Supplementary note on a nanobody directed at the TnpV protein from Eubacteriales

The target is the TnpV protein from Eubacteriales, in a sequence that may be only one domain of it. The nanobody faces a largely helical surface. Ile63, Ile74, Leu78, Ile108 and Leu113 offer greasy side chains there, while Arg35, Arg69, Arg70 and Lys81 carry positive charge and Glu62, Glu77 and Glu112 negative charge. Gly116 lies in a loop at the edge.

Target sequence: MAQNLTYTRCGDYLIPDIQLNHTSDKPLGKYGRMRRAFLVENNPILLDDMILTGTLFPHLWEIDETARRRVKQIMTELLEKNPAPDKVIQQLAWMQHMSSLKSQAEEIVNAELIFG

Starting nanobody sequence: QVQLQESGGGLVAAGGSLRLSCAASGNLILYPGLGWYRQAPGKERELVASINWEGRTNYADSVKGRFTISRDNAKNTVYLAMASLKPEDTAVYYCAAARRLVFGGGYYRESDYDYWGQGTQVTVSS

In silico complex, binder last:
Amino acid sequence: MAQNLTYTRCGDYLIPDIQLNHTSDKPLGKYGRMRRAFLVENNPILLDDMILTGTLFPHLWEIDETARRRVKQIMTELLEKNPAPDKVIQQLAWMQHMSSLKSQAEEIVNAELIFG
Amino acid sequence: QVQLQESGGGLVAAGGSLRLSCAASGNLILYPGLGWYRQAPGKERELVASINWEGRTNYADSVKGRFTISRDNAKNTVYLAMASLKPEDTAVYYCAAARRLVFGGGYYRESDYDYWGQGTQVTVSS
């Protein structure tokens, strides 16, 4: 069965988007992609080591999964401290409030996981 | 950045209990790793207990079953409940906070903590 390979550019390198068989059905989300971009820009020696040892995608996948859980947990706590307006009565204000808190949560997670 | 202030220390008889509190000046949601360390005179500072953002705890063997760490992010406070205290628990107890997550099932090391309190003395008399 032929596989269609995709590639991501990392500096002057093309990195195949290959997944190991026992982890291949979990696609890389936005936090994993952000981490990869950060490593390309800021720590290419570590990136190269992870590629050579076959640990890059497990690392990116772990970052992606952990970030999603952490954002959810931070959102829960931010909403407790900053309750949203009524979704039915003030729908636009509700959407702006949720978007603002989501941006704050993602900023926290970026500092904790992505840019480390 | 955060300032950490411990309280609740003091003199207690062996077998007694104390509850230490650590008040944070900032939002503890920003500090996924929290811990309590202690230092007896002439000894190196050692881990007592740690807790991560998901509530996973780690304890020194010498305190397991007697001490309990907890965090209350809403009150920006970390607690250490100490029971069945022994003279060897006598030390200055420090609260610590870390800005980074530890991946997977790992635990925080002392070097992972970015902020430390001033400490509170616990003295257990025989």

Both chains are numbered sequentially, not by an antibody scheme. All structures and outcomes here are computed, not measured, and experiments could show different effects on binding. Each mutant is compared with the running best, which it replaces only if it is predicted to be better.

The first mutant combines Pro32Gln in CDR1 with Trp53Gln in CDR2. In the starting nanobody, Pro32 rests against target Glu112, and Trp53 covers target Arg69, Arg70 and Gln73. The pair is predicted to destabilize the complex strongly, and the starting design remains the running best. The model gives no reliable placement for either glutamine. Losing the broad aromatic surface of Trp53 is a likely contributor, but the two replacements cannot be separated.

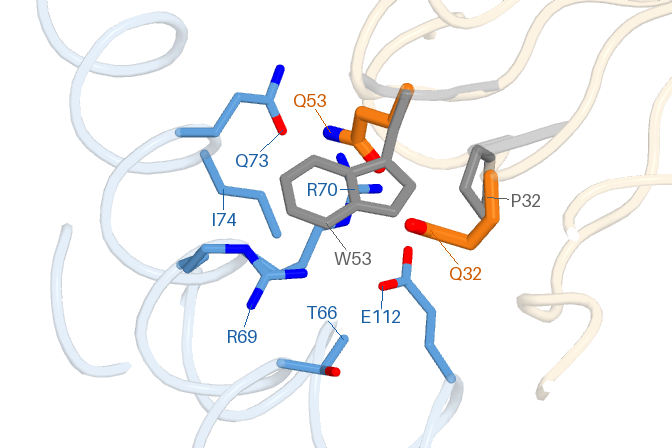
Close-up of Trp53Gln and Pro32Gln, with the old side chains gray, the new ones orange and target residues including Arg69, Arg70, Gln73 and Glu112 blue, the mutant being laid onto the earlier pose. Dashes in these pictures mark polar contacts in a single prediction; only those that persist from model to model count as bonds in the text.

The next mutant carries Glu54Gln in CDR2 and Leu101Lys in CDR3. Glu54 forms a salt bridge with target Arg69, while Leu101 sits against target Arg70, Glu112 and Leu113. Together the replacements are predicted to be severely damaging, so the running best is unchanged. No dependable pose emerges. Glutamine cannot keep the salt bridge because it has no charge, which may explain part of the loss; the share due to lysine is unknown.

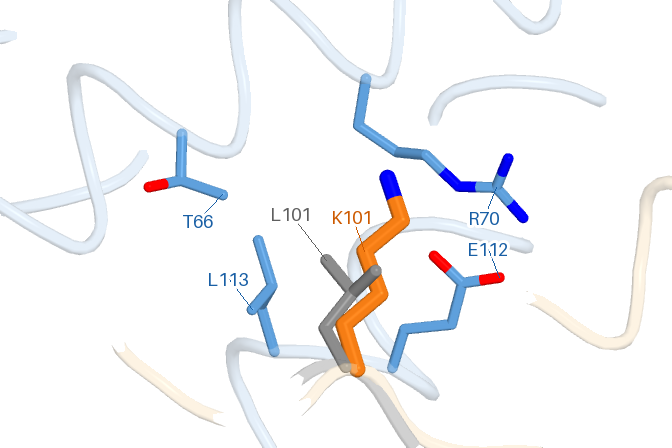
Close-up of Leu101Lys near target Thr66, Arg70, Glu112 and Leu113, with the mutant laid onto the earlier pose.

Ile29Met in CDR1 is then paired with Gly106Arg in CDR3. The backbone of Ile29 hydrogen-bonds to target Arg70, and its side chain lies against target Ile74 and Glu77. Gly106 has no steady target contact. This mutant is predicted to improve binding and becomes the running best. Met29 keeps the earlier contacts and also reaches target Leu78, perhaps because its side chain is longer. Arg106 makes no steady contact, yet its contribution cannot be ruled out.

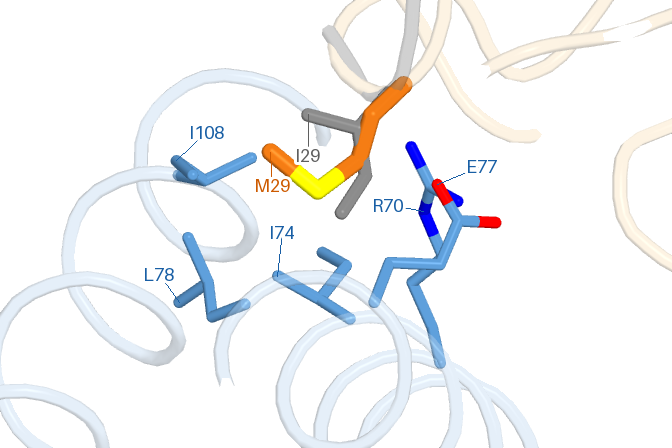
Close-up of Ile29Met with target Arg70, Ile74, Glu77, Leu78 and Ile108.

Met29Glu and Gly104His come next. Met29 touches target Ile74, Glu77 and Leu78 besides its backbone hydrogen bond to Arg70, and the backbone of Gly104 in CDR3 hydrogen-bonds to target Glu62. The mutant is predicted to impair binding, and it is not carried forward. Glu29 gains a salt bridge with target Lys81 but loses contact with Ile74 and Leu78, and its charge lies close to the like charge of Glu77, a plausible source of strain. His104 keeps the backbone bond and adds a side-chain hydrogen bond to Glu62, so the contacts give no clear case against it.

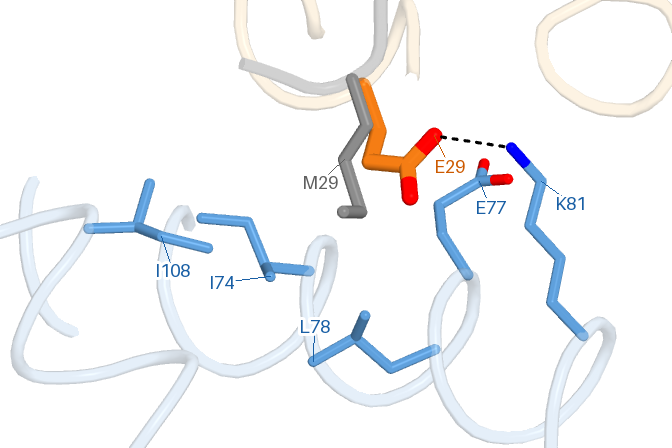
Close-up of Met29Glu with target Ile74, Glu77, Leu78, Lys81 and Ile108.

Phe103His is a single replacement in CDR3. Phe103 lies against target Ile63, Thr66 and Leu113. The change is predicted to stabilize the complex, and the running best now carries His103. Histidine itself only grazes target Glu62. Elsewhere, Leu101 gains contact with Thr66 and a backbone-to-backbone hydrogen bond with Glu112, while Arg106 forms a salt bridge with Glu62. These gains may outweigh the lost aromatic packing, though that remains an inference.

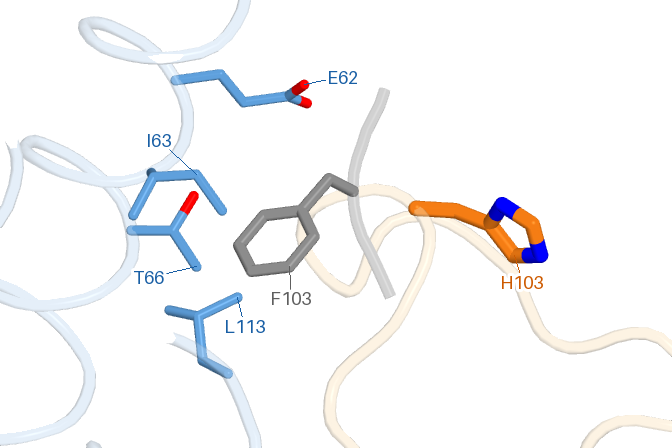
Close-up of Phe103His with target Glu62, Ile63, Thr66 and Leu113.

Another mutant joins Leu30Phe in CDR1 to Arg106Thr in CDR3. Leu30 rests on target Ile108, and Arg106 holds the salt bridge with target Glu62. A large predicted loss follows, leaving the running best in place. The interface is not confidently modelled. Threonine has no charge with which to keep the salt bridge, and phenylalanine is bulkier than leucine, but the pair does not show which matters more.

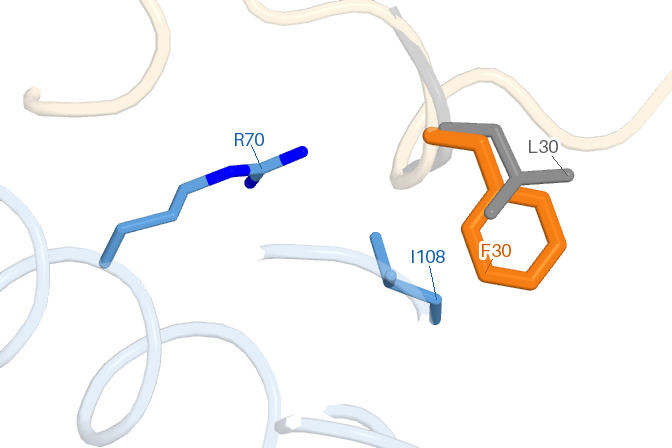
Close-up of Leu30Phe near target Arg70 and Ile108, with the mutant laid onto the earlier pose.

Glu54Asp tests the CDR2 acid alone. Glu54 contacts target Arg69 and forms a salt bridge with it. Despite the conserved charge, the replacement is predicted to destabilize the complex greatly, and Glu54 stays. There is no trustworthy pose to inspect. Aspartate is one carbon shorter, so it may fail to reach Arg69 properly.

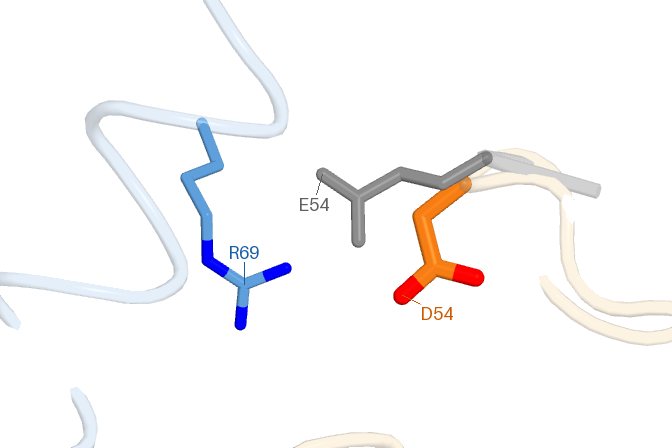
Close-up of Glu54Asp near target Arg69, with the mutant laid onto the earlier pose.

Leu30Glu puts an acid where Leu30 meets target Ile108. It is predicted to be highly damaging, and the running best keeps leucine. The model cannot settle on a placement for Glu30. A charged side chain is probably a poor partner for the greasy Ile108.

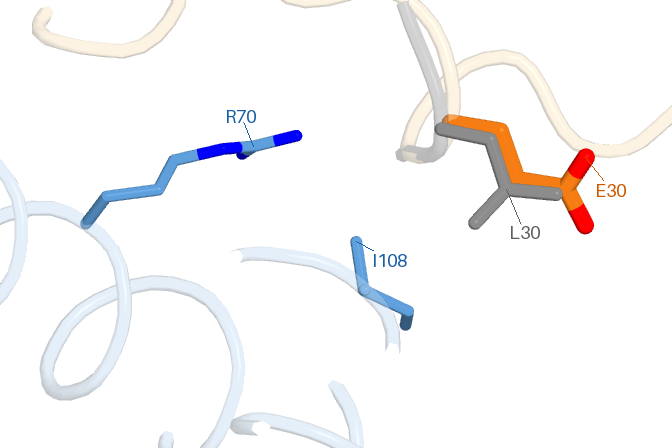
Close-up of Leu30Glu near target Arg70 and Ile108, with the mutant laid onto the earlier pose.

With Pro32Met, the CDR1 proline beside target Glu112 gives way to a longer, flexible side chain. The predicted loss is again large, so Pro32 is retained. No reliable new contacts can be described. Methionine is also apolar, so polarity alone does not account for the result; its greater length may be harder to fit here.

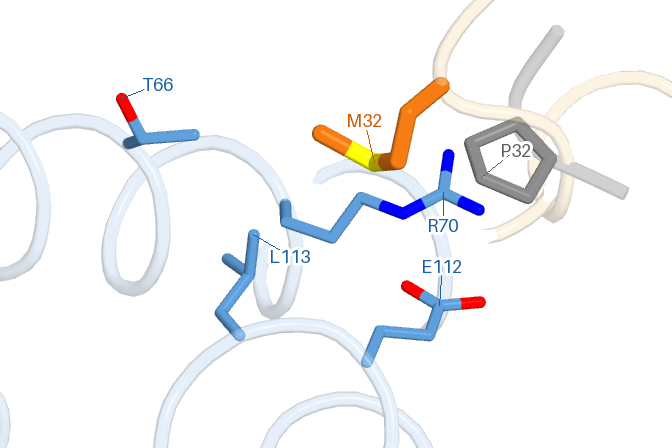
Close-up of Pro32Met with target Thr66, Arg70, Glu112 and Leu113.

Leu101Ile makes a subtle change in CDR3. Leu101 touches target Thr66, Arg70, Glu112 and Leu113, and shares a backbone-to-backbone hydrogen bond with Glu112. The replacement is predicted to be advantageous and joins the running best. Ile101 preserves every one of those contacts, while the backbone of Gly104 now hydrogen-bonds to target Arg69. The contacts do not fully explain the gain; isoleucine's different shape may simply fit a little better.

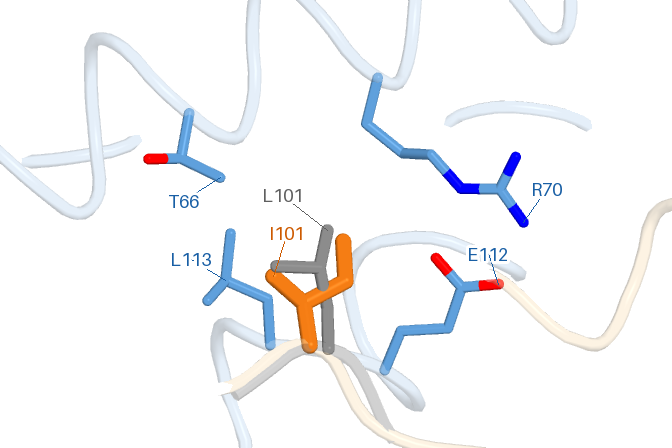
Close-up of Leu101Ile with target Thr66, Arg70, Glu112 and Leu113.

Ile101Gln and Gly104Gln are then tried together. Ile101 makes the contacts just described, and Gly104 offers its backbone hydrogen bond to target Arg69. The double mutant is predicted to impair binding severely and is set aside. It yields no confident interface. Polar glutamine may be a poor substitute for isoleucine beside Leu113, but the effect of Gly104Gln is not isolated.

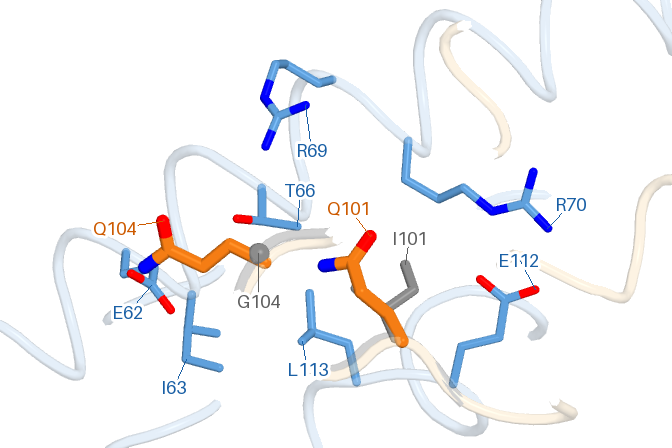
Close-up of Ile101Gln and Gly104Gln near target residues including Glu62, Arg69, Arg70, Glu112 and Leu113, with the mutant laid onto the earlier pose.

Ile101Tyr is combined with Arg106Val. Ile101 still touches target Thr66, Arg70, Glu112 and Leu113, and Arg106 still pairs with target Glu62. The outcome is a heavy predicted loss, and neither replacement is kept. Again the pose is unreliable. Tyrosine is much larger than isoleucine and valine cannot form a salt bridge; either could contribute.

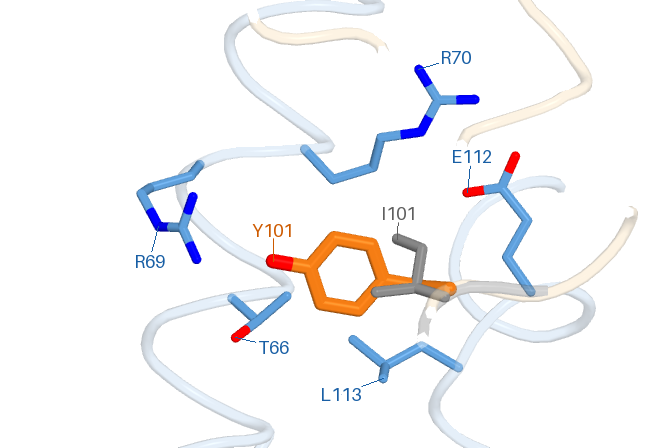
Close-up of Ile101Tyr near target Thr66, Arg69, Arg70, Glu112 and Leu113, with the mutant laid onto the earlier pose.

In Met29Arg with Arg106Tyr, the first site contacts target Ile74 and Glu77 and hydrogen-bonds through its backbone to Arg70; the second supplies the salt bridge to Glu62. The mutant is predicted to be damaging, though less drastically than many others, and the running best stands. Arg29 gains a salt bridge with Glu77 but leaves Ile74. Tyr106 hydrogen-bonds to Arg69 and lies against it, in place of the Glu62 salt bridge. The new polar contacts apparently do not repay what is lost, and the pair hides which replacement costs more.

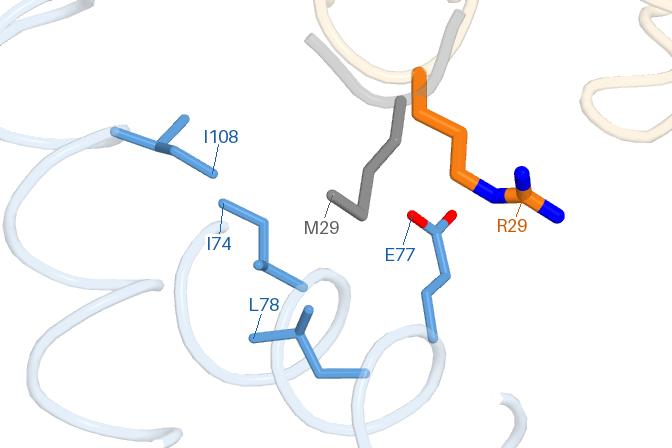
Close-up of Met29Arg with target Ile74, Glu77, Leu78 and Ile108.

Arg100Ile and Val102Pro alter two CDR3 positions at once. Arg100 makes only slight contact with target Glu112 and Gly116, and Val102 has no steady contact. The pair is predicted to improve binding and enters the running best. Ile100 still only brushes Glu112, and Pro102 touches nothing steadily. Elsewhere, the Trp53 backbone gains a hydrogen bond to Gln73 and His103 settles against His59, while Ile101 and Trp53 leave Thr66. Proline's rigidity might help shape the loop, but the contacts do not prove it.

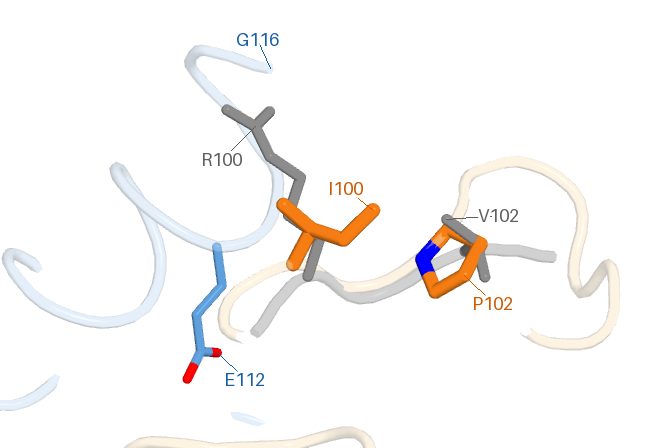
Close-up of Arg100Ile and Val102Pro with target Glu112 and Gly116.

Glu54His replaces the acid that forms a salt bridge with target Arg69. It is predicted to destabilize the complex strongly, and glutamate is kept. The mutant has no dependable pose. Histidine lacks the negative charge that suits Arg69, which probably explains much of the loss.

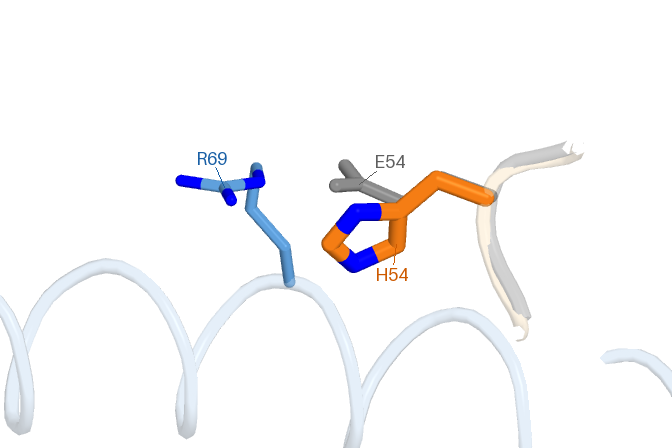
Close-up of Glu54His near target Arg69, with the mutant laid onto the earlier pose.

Gly104Tyr adds a large aromatic side chain at the CDR3 position whose backbone hydrogen-bonds to target Glu62. The predicted loss is large, and Gly104 remains. The binder shifts on the target, Tyr104 finds no steady contact, and Trp53 leaves Gln73. Tyrosine's bulk may prevent the original close approach.

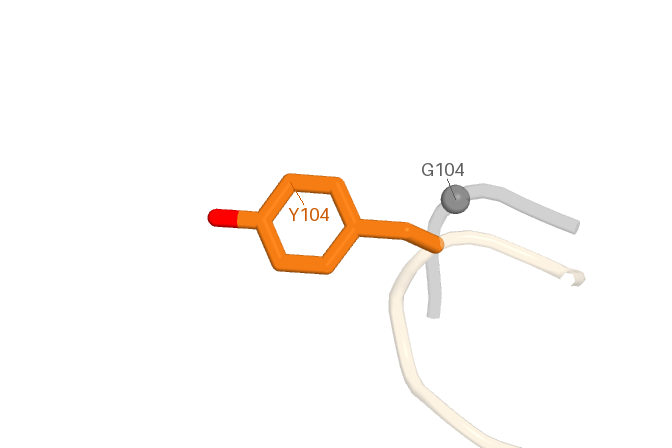
Close-up of Gly104Tyr, with the old binder laid onto the new pose and no target residue close enough to be drawn.

Met29Ile appears together with Trp53Gln. Met29 touches target Ile74, Glu77 and Leu78, with its backbone bonded to Arg70; Trp53 covers Arg69, Arg70 and Gln73 and bonds to Gln73 through its backbone. The pair is predicted to be severely damaging, so both original residues stay. No confident pose supports a contact-by-contact account. The loss of tryptophan's aromatic surface is a reasonable suspect, but not an isolated cause.

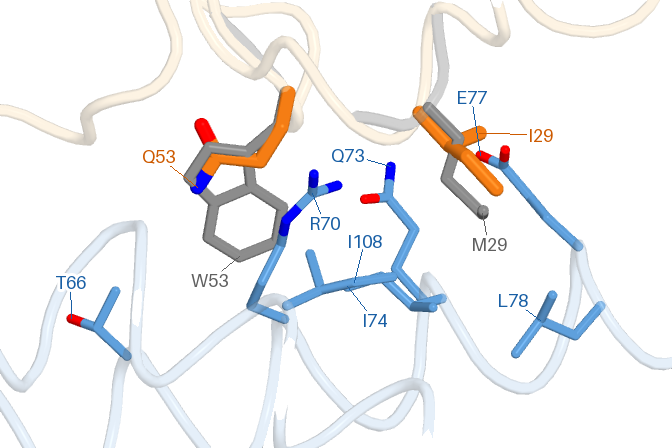
Close-up of Met29Ile and Trp53Gln near target residues including Arg70, Gln73, Ile74, Glu77 and Leu78, with the mutant laid onto the earlier pose.

Gly104Arg places a long, charged side chain at the same glycine, whose backbone bonds to target Glu62. It is predicted to impair binding greatly and is not adopted. The backbone hydrogen bond survives, yet the binder shifts. As arginine could in principle attract Glu62, its size seems the likelier problem.

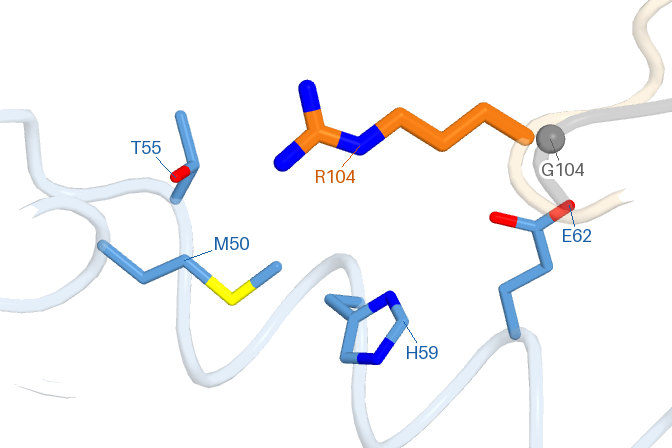
Close-up of Gly104Arg with target Met50, Thr55, His59 and Glu62.

The overall best is therefore the mutant that introduced Arg100Ile and Val102Pro, which also carries Ile29Met, Leu101Ile, Phe103His and Gly106Arg. It is predicted to bind far better than the starting nanobody.

Final nanobody sequence: QVQLQESGGGLVAAGGSLRLSCAASGNLMLYPGLGWYRQAPGKERELVASINWEGRTNYADSVKGRFTISRDNAKNTVYLAMASLKPEDTAVYYCAAARIIPHGGRYYRESDYDYWGQGTQVTVSS

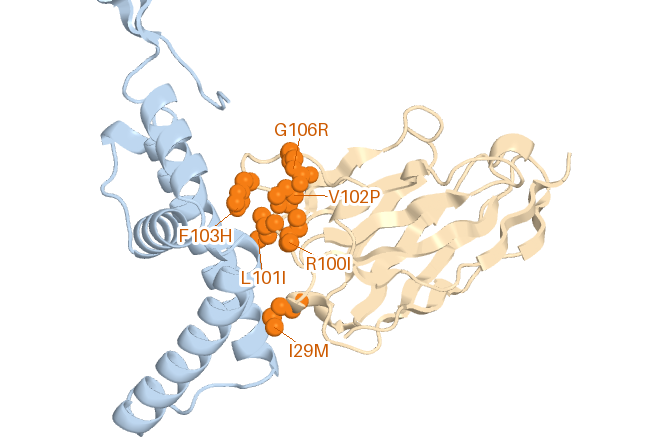
The whole final complex, with the target pale blue, the binder pale orange and the side chains that differ from the start shown as orange spheres.

For this target, the predictions favor a greasy CDR1 and CDR3 around a charged and aromatic CDR2. Position 29 favors methionine over the charged side chains tried, though every test there came in a pair. Leucine at 30 suits Ile108, where glutamate alone is strongly disfavored, and proline at 32 is favored over methionine. In CDR2, Trp53 spans Arg69, Arg70 and Gln73; glutamine fares badly there, but only in pairs. Glu54 needs both its charge and its length to meet Arg69, since aspartate and histidine each fail alone in the predictions.

In CDR3, isoleucine at 101 is favored over leucine, while lysine, glutamine and tyrosine appear only in losing pairs. His103 is favored over phenylalanine and, in the final model, contacts His59 and Ile63 and hydrogen-bonds to the backbone of Leu113. Position 104 favors glycine, with tyrosine and arginine each strongly disfavored alone. Ile100 and Pro102 are supported only as a pair. Arg106 can pair with Glu62 in some models, but this contact is absent from the final interface and its own value remains unresolved. The main things to avoid are bulk at 104, charge at 30 and any loss of the acid at 54.